Fitting an antibody to a phage head-closure protein

The site on this head-closure protein, from an unclassified Caudoviricetes phage, posed a problem of mixed chemistry. Its strands and loops set charged and hydrogen-bonding groups beside aliphatic and aromatic side chains. A binder had to cover the greasy parts while compensating the polar ones for the water they gave up.

The target sequence: MSRITAEYIQTYGNYYDNISIVPDAGVTVKVEAYTGTEWVEDSKSPMTESGTVFARNTTLRLTPTGGGAWVGDGQGGE

The starting antibody Fv: VH: QVQLVQSGAEVKKPGASVKVSCKASGYTFTNYLIHWVRQAPGQGLEWMGYIFIVAGITKYNEKFKGKATMTSDTSASTAYMELSSLRSDDTAVYYCARQNNFTNYLAYWGQGTTVTVSS VL: DIVMTQSPSTLSASVGDRVTITCKASQSVDIDLAWYQQKPGKAPKLLISDASTLQSGVPSRFSGSGSGTEFTLTISSLQPDDFATYFCQQVYSYPFTFGQGTKLEIK

Predicted complex (target, then binder):
Amino acid sequence: MSRITAEYIQTYGNYYDNISIVPDAGVTVKVEAYTGTEWVEDSKSPMTESGTVFARNTTLRLTPTGGGAWVGDGQGGE
Amino acid sequence: QVQLVQSGAEVKKPGASVKVSCKASGYTFTNYLIHWVRQAPGQGLEWMGYIFIVAGITKYNEKFKGKATMTSDTSASTAYMELSSLRSDDTAVYYCARQNNFTNYLAYWGQGTTVTVSS
Amino acid sequence: DIVMTQSPSTLSASVGDRVTITCKASQSVDIDLAWYQQKPGKAPKLLISDASTLQSGVPSRFSGSGSGTEFTLTISSLQPDDFATYFCQQVYSYPFTFGQGTKLEIK
Repeated sequence: MSRITAEYIQTYGNYYDNISIVPDAGVTVKVEAYTGTEWVEDSKSPMTESGTVFARNTTLRLTPTGGGAWVGDGQGGE
Repeated sequence: QVQLVQSGAEVKKPGASVKVSCKASGYTFTNYLIHWVRQAPGQGLEWMGYIFIVAGITKYNEKFKGKATMTSDTSASTAYMELSSLRSDDTAVYYCARQNNFTNYLAYWGQGTTVTVSS
Repeated sequence: DIVMTQSPSTLSASVGDRVTITCKASQSVDIDLAWYQQKPGKAPKLLISDASTLQSGVPSRFSGSGSGTEFTLTISSLQPDDFATYFCQQVYSYPFTFGQGTKLEIK
């Protein structure tokens, strides 16, 4: 997994079904998907606990507040 | 292999403009941000901003708003940065760079484009 | 903007020496710090991410440490290939800012 503390944008292709997001304690991660015209908040956003969000063929904007979060491949091993 | 190949060196007079290109290969161009970083002669590095290719979504370092304009051509897998109203203190090497997967760290860099502004 | 201040600005050393370069942030950047190596006429090369994570292909003599406001890059035994300029960069918040650089020269 890799760390973010500032706004991060990526488009995910067919390789990814989900991505994992692990906020640090006290951190909130806003998760938004790009529709082609606007950003729409994901139903799991804002995230304060570890979880996954759907990412296949999706453009996501991740915005942590209050610190950082770890981001990785939702298919990654335990 | 991820590769970023930039256009050649430019010599310009004050008041002119220049457009630097950055051609990407070895990955899906539209999946990643392209960042621009400058380095004045004998100086450190300055982050100028990024472009997200898909919608032309940009973020600029406030220092370069009005100076730099970042664009892209997805059909050519090429990012561009235009510098306007050039002054002698715009003389620098300009780099394009791509983020690493899942992070904002700059893992892949173009070779740099030297822009020289002299009267 | 978060100001990154490196020290020393120039460091003279011999092959085999252990060297340490420091980077101080004007406010906490957590662990969101990179180290880059740059040789004359070349683009920067990412060495270390997240303060201490060594990038693939980077020799194990390079190591990074620190968190918050103080960070170090250590080269345990200098090799001829290591004479270059080194930059830290924070990616904690926009705008991402670099240190002014440390030039590592042959003594």

Every structure and outcome here came from a model's prediction, not from an experiment. Antibody residues carry H: or L: for the heavy or light chain and are numbered sequentially along each, while unprefixed residues belong to the target. Each step made one substitution in the working design, the best variant up to that point, and was compared with it.

1. The predicted verdict on H:N101I was beneficial, and it entered the working design. In CDR-H3, H:Asn101 had hydrogen-bonded to Gln10 and Tyr16. Isoleucine lay against both and reached Tyr12 too. Nearby, H:Asn31 gained a backbone hydrogen bond to Gln10 and H:Phe102 met Ile19, although H:Gln99 lost its hold on Tyr8 and Ile9. Nonpolar contact beside two tyrosines apparently outweighed the lost hydrogen bonds.

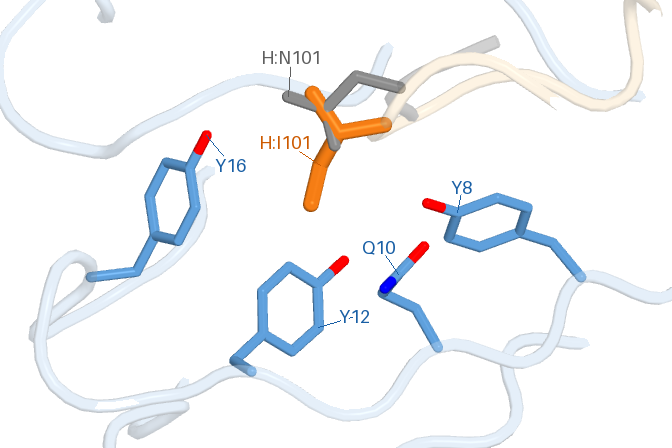
H:N101I with Tyr8, Gln10, Tyr12 and Tyr16, showing the old side chain in gray, the new one in orange and target residues in blue. Here and below, any dashes link polar atoms that lie close in one sampled model; the description keeps to bonds found in a majority of the models.

2. L:D32S sent predicted binding sharply up and was carried forward. In CDR-L1, L:Asp32 had formed a salt bridge with Arg3 and several contacts with Thr5, whereas serine kept just a hydrogen bond to Thr5. L:Asp30 settled against Thr5 and was no longer near the like charge of Asp24, while H:Thr103 left Ser2. With L:Asp30 already pairing with Arg3, a small neutral hydroxyl may have fitted more easily than another carboxylate.

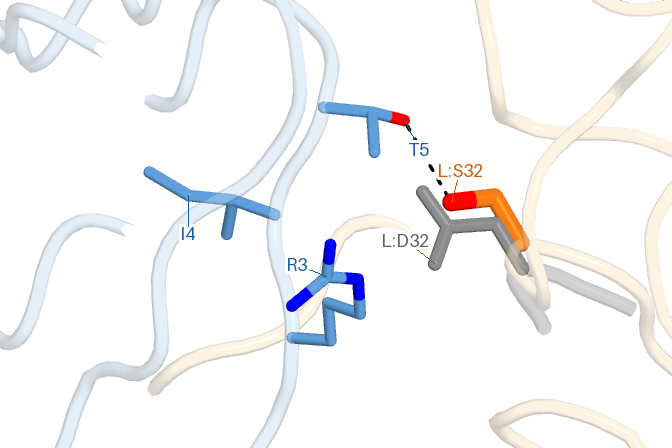
L:D32S beside Arg3, Ile4 and Thr5.

3. The binder with L:F96G was predicted to underperform the working design by a wide margin, so phenylalanine stayed. Its ring in CDR-L3 had rested on Ala6, and glycine made no lasting contact with the target. Removing so much side chain probably left a hollow beside the alanine's methyl group.

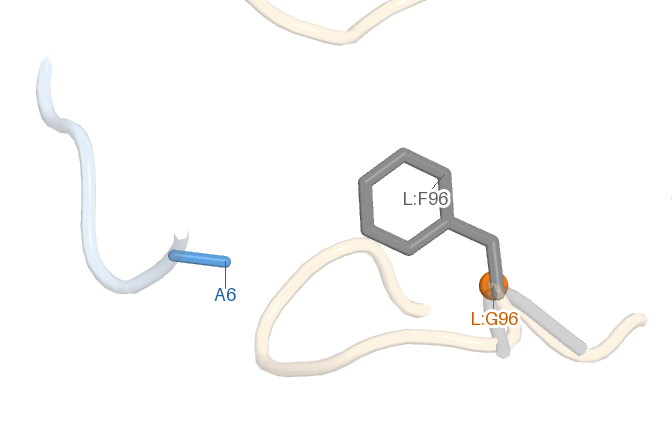
L:F96G beside Ala6.

4. The H:N31T variant showed essentially unchanged binding in the model and was not kept. Both residues at this CDR-H1 position touched Thr11 and hydrogen-bonded to Gln10 and Thr11. Those bonds used the antibody's backbone, which likely explained why the side chain could be exchanged.

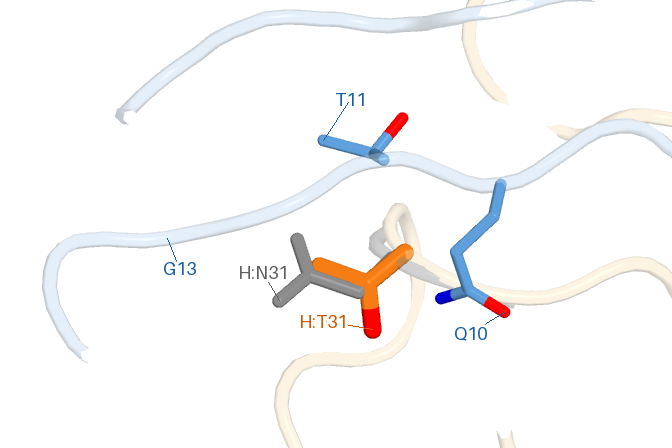
H:N31T with Gln10, Thr11 and Gly13.

5. H:F52M was judged beneficial in the prediction and joined the working design. In CDR-H2, phenylalanine had contacted Ile9, Trp39 and Thr59. Methionine held the first two and traded Thr59 for Tyr34. Its flexible, sulfur-containing chain may have followed this aromatic patch more closely than a rigid ring could.

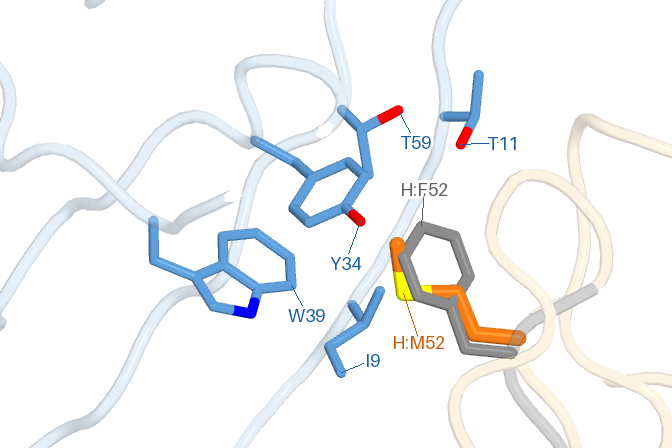
H:F52M among Ile9, Thr11, Tyr34, Trp39 and Thr59.

6. L:Y92G left computed binding flat, and tyrosine was retained. In CDR-L3, L:Tyr92 had leaned on Thr5 and bonded to it through its own backbone. Glycine only grazed Thr5 and Ala6, and L:Phe96 lost its contact with Ala6. The contacts did not explain why these losses cost so little. They also suggested that the penalty in step 3 involved more than touching Ala6.

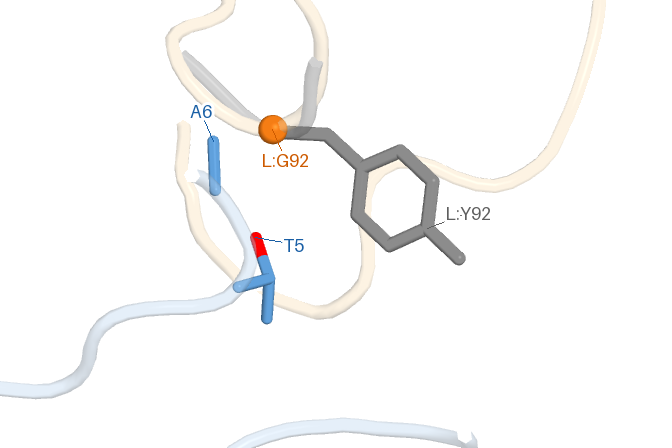
L:Y92G beside Thr5 and Ala6.

7. The binder with H:A55K fell far short of the working design in predicted binding and was dropped. H:Ala55 in CDR-H2 had sat against Tyr34. Lysine kept that contact, reached Gly36 and hydrogen-bonded to its backbone. The added contacts did not account for the result, but a long, charged side chain may have been costly to accommodate here.

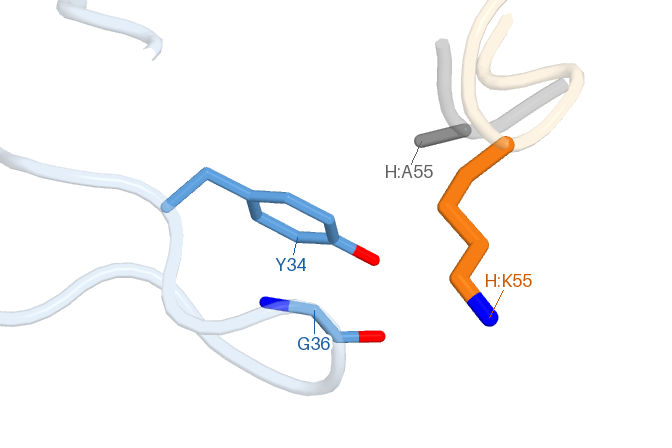
H:A55K with Tyr34 and Gly36.

8. The H:L33F variant showed greatly reduced binding in the model and was set aside. H:Leu33 in CDR-H1 had pressed against Ile9. The phenylalanine could not be placed reliably, so crowding by the larger ring remained only a guess.

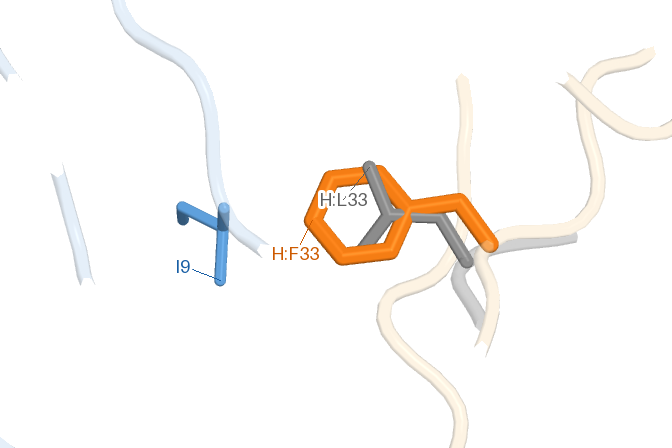
H:L33F beside Ile9.

9. The computed verdict on H:Y50A was detrimental, and the working design stood. H:Tyr50 in CDR-H2 had done two jobs, hydrogen-bonding to Glu7 and covering Ile9, and alanine did neither. H:Lys59 picked up a salt bridge with Glu7, which was apparently too little to compensate.

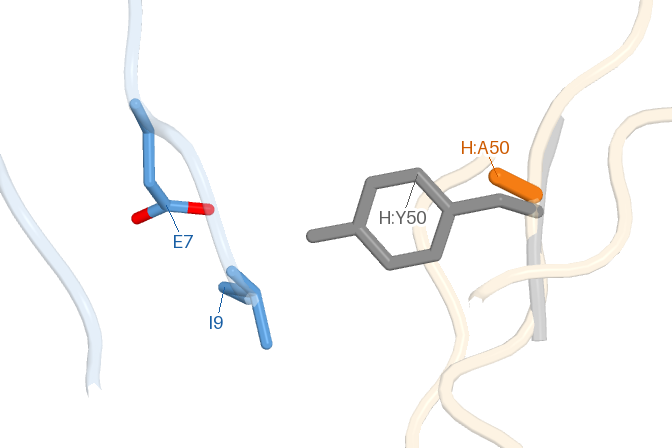
H:Y50A with Glu7 and Ile9.

10. With H:I101V, predicted binding stayed about level, and isoleucine remained. The shorter valine still met Gln10 and Tyr16 but no longer reached Tyr12. This suggested that the gain in step 1 owed more to having a branched, nonpolar side chain there than to the Tyr12 contact itself.

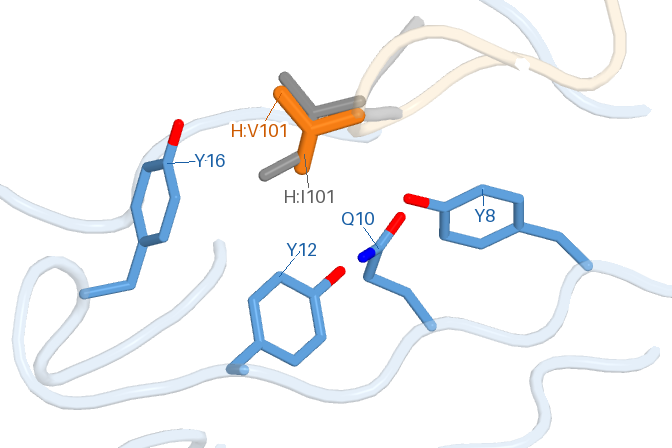
H:I101V among Tyr8, Gln10, Tyr12 and Tyr16.

11. The binder with H:Y50I was predicted to trail far behind the working design and was discarded. Like alanine, isoleucine held neither Glu7 nor Ile9. In addition, L:Tyr94 came off Ala6 and moved its hydrogen bond from the backbone of Glu7 to the side chain. That disturbance of a neighbor might explain why isoleucine cost more than alanine.

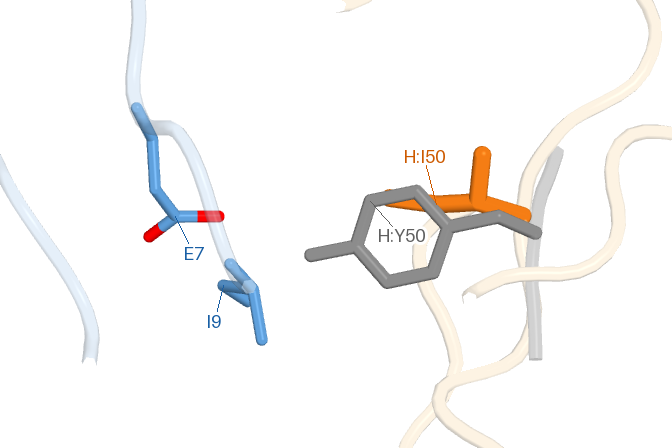
H:Y50I with Glu7 and Ile9.

12. The L:S32K variant showed much weaker computed binding, so serine stayed. Lysine lay along Arg3 and Thr5 and bonded to the Arg3 backbone, but gave up the hydrogen bond to Thr5. L:Asp50 lost its own bond to that backbone, and L:Ile31 parted from Trp70. The long side chain seemingly displaced useful neighbors while bringing positive charge toward an arginine.

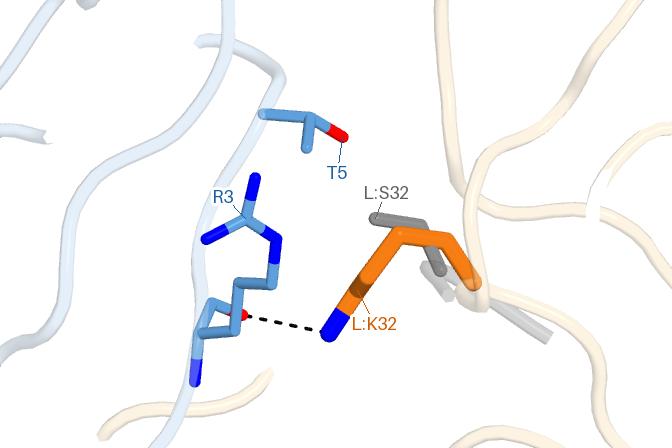
L:S32K beside Arg3 and Thr5.

13. L:S32D, a return to the starting residue, was predicted to be strongly detrimental and was not adopted. Aspartate restored the salt bridge with Arg3 and still bonded to Thr5, but L:Asp30 lost its contact with Thr5, mirroring step 2. Since both charges fared poorly, this position appeared to suit a small, neutral residue.

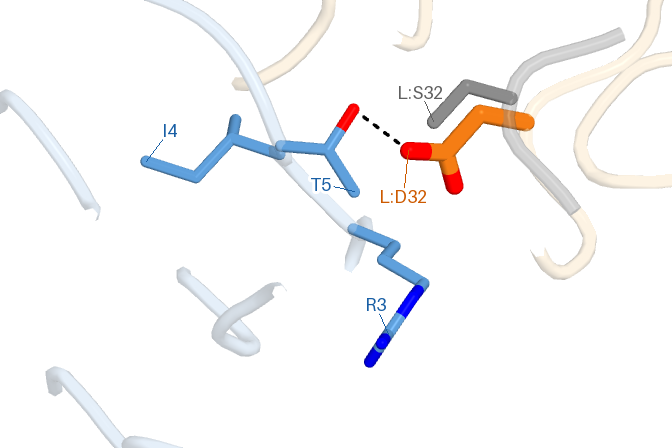
L:S32D beside Arg3, Ile4 and Thr5.

14. H:A55L brought modelled binding steeply down, and alanine was kept. Leucine touched Tyr34 as alanine had, but H:Met52 and H:Ile57 both lost contact with that ring. Because an uncharged residue suffered as lysine had, bulk was the likelier shared problem.

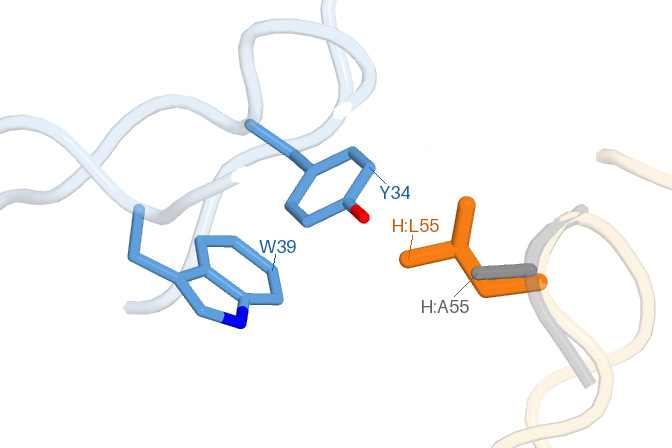
H:A55L with Tyr34 and Trp39.

15. The binder with H:I57L roughly matched the working design in predicted binding and did not replace it. Either isomer rested on Tyr34 from CDR-H2, so the placement of the branch seemed to matter little.

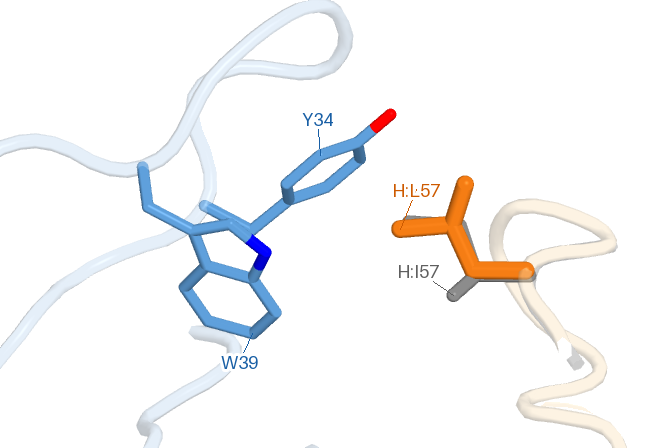
H:I57L with Tyr34 and Trp39.

The best design overall was H:F52M/H:N101I/L:D32S, which was predicted to bind far better than the start.

Its sequence: VH: QVQLVQSGAEVKKPGASVKVSCKASGYTFTNYLIHWVRQAPGQGLEWMGYIMIVAGITKYNEKFKGKATMTSDTSASTAYMELSSLRSDDTAVYYCARQNIFTNYLAYWGQGTTVTVSS VL: DIVMTQSPSTLSASVGDRVTITCKASQSVDISLAWYQQKPGKAPKLLISDASTLQSGVPSRFSGSGSGTEFTLTISSLQPDDFATYFCQQVYSYPFTFGQGTKLEIK

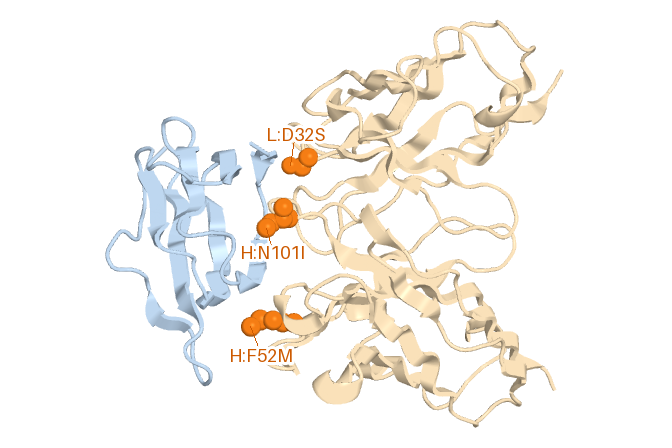
The whole final complex, with the target in pale blue, the antibody in pale orange and the side chains of H:F52M/H:N101I/L:D32S as orange spheres.

For this target, the predictions favored nonpolar side chains of well-matched size on two patches. Against Gln10 and Tyr16, that meant H:Ile101 or valine, beside the broad contacts of H:Phe102, which was never varied. Around Ile9, Tyr34 and Trp39, it meant a flexible H:Met52, leucine at H:33, a small H:Ala55 and either isoleucine or leucine at H:57.

Along the stretch from Arg3 to Glu7, they favored H:Tyr50 bonding to Glu7 while covering Ile9, the ring of L:Phe96 by Ala6, and a small, neutral L:Ser32 at Thr5, with L:Asp30 supplying the salt bridge to Arg3. H:31 and L:92 tolerated the substitutions tried. The changes to avoid, by these predictions, were bulk at H:55, phenylalanine at H:33, either charge at L:32 and loss of the ring at H:50 or L:96, even where a substitution offered a new hydrogen bond or salt bridge.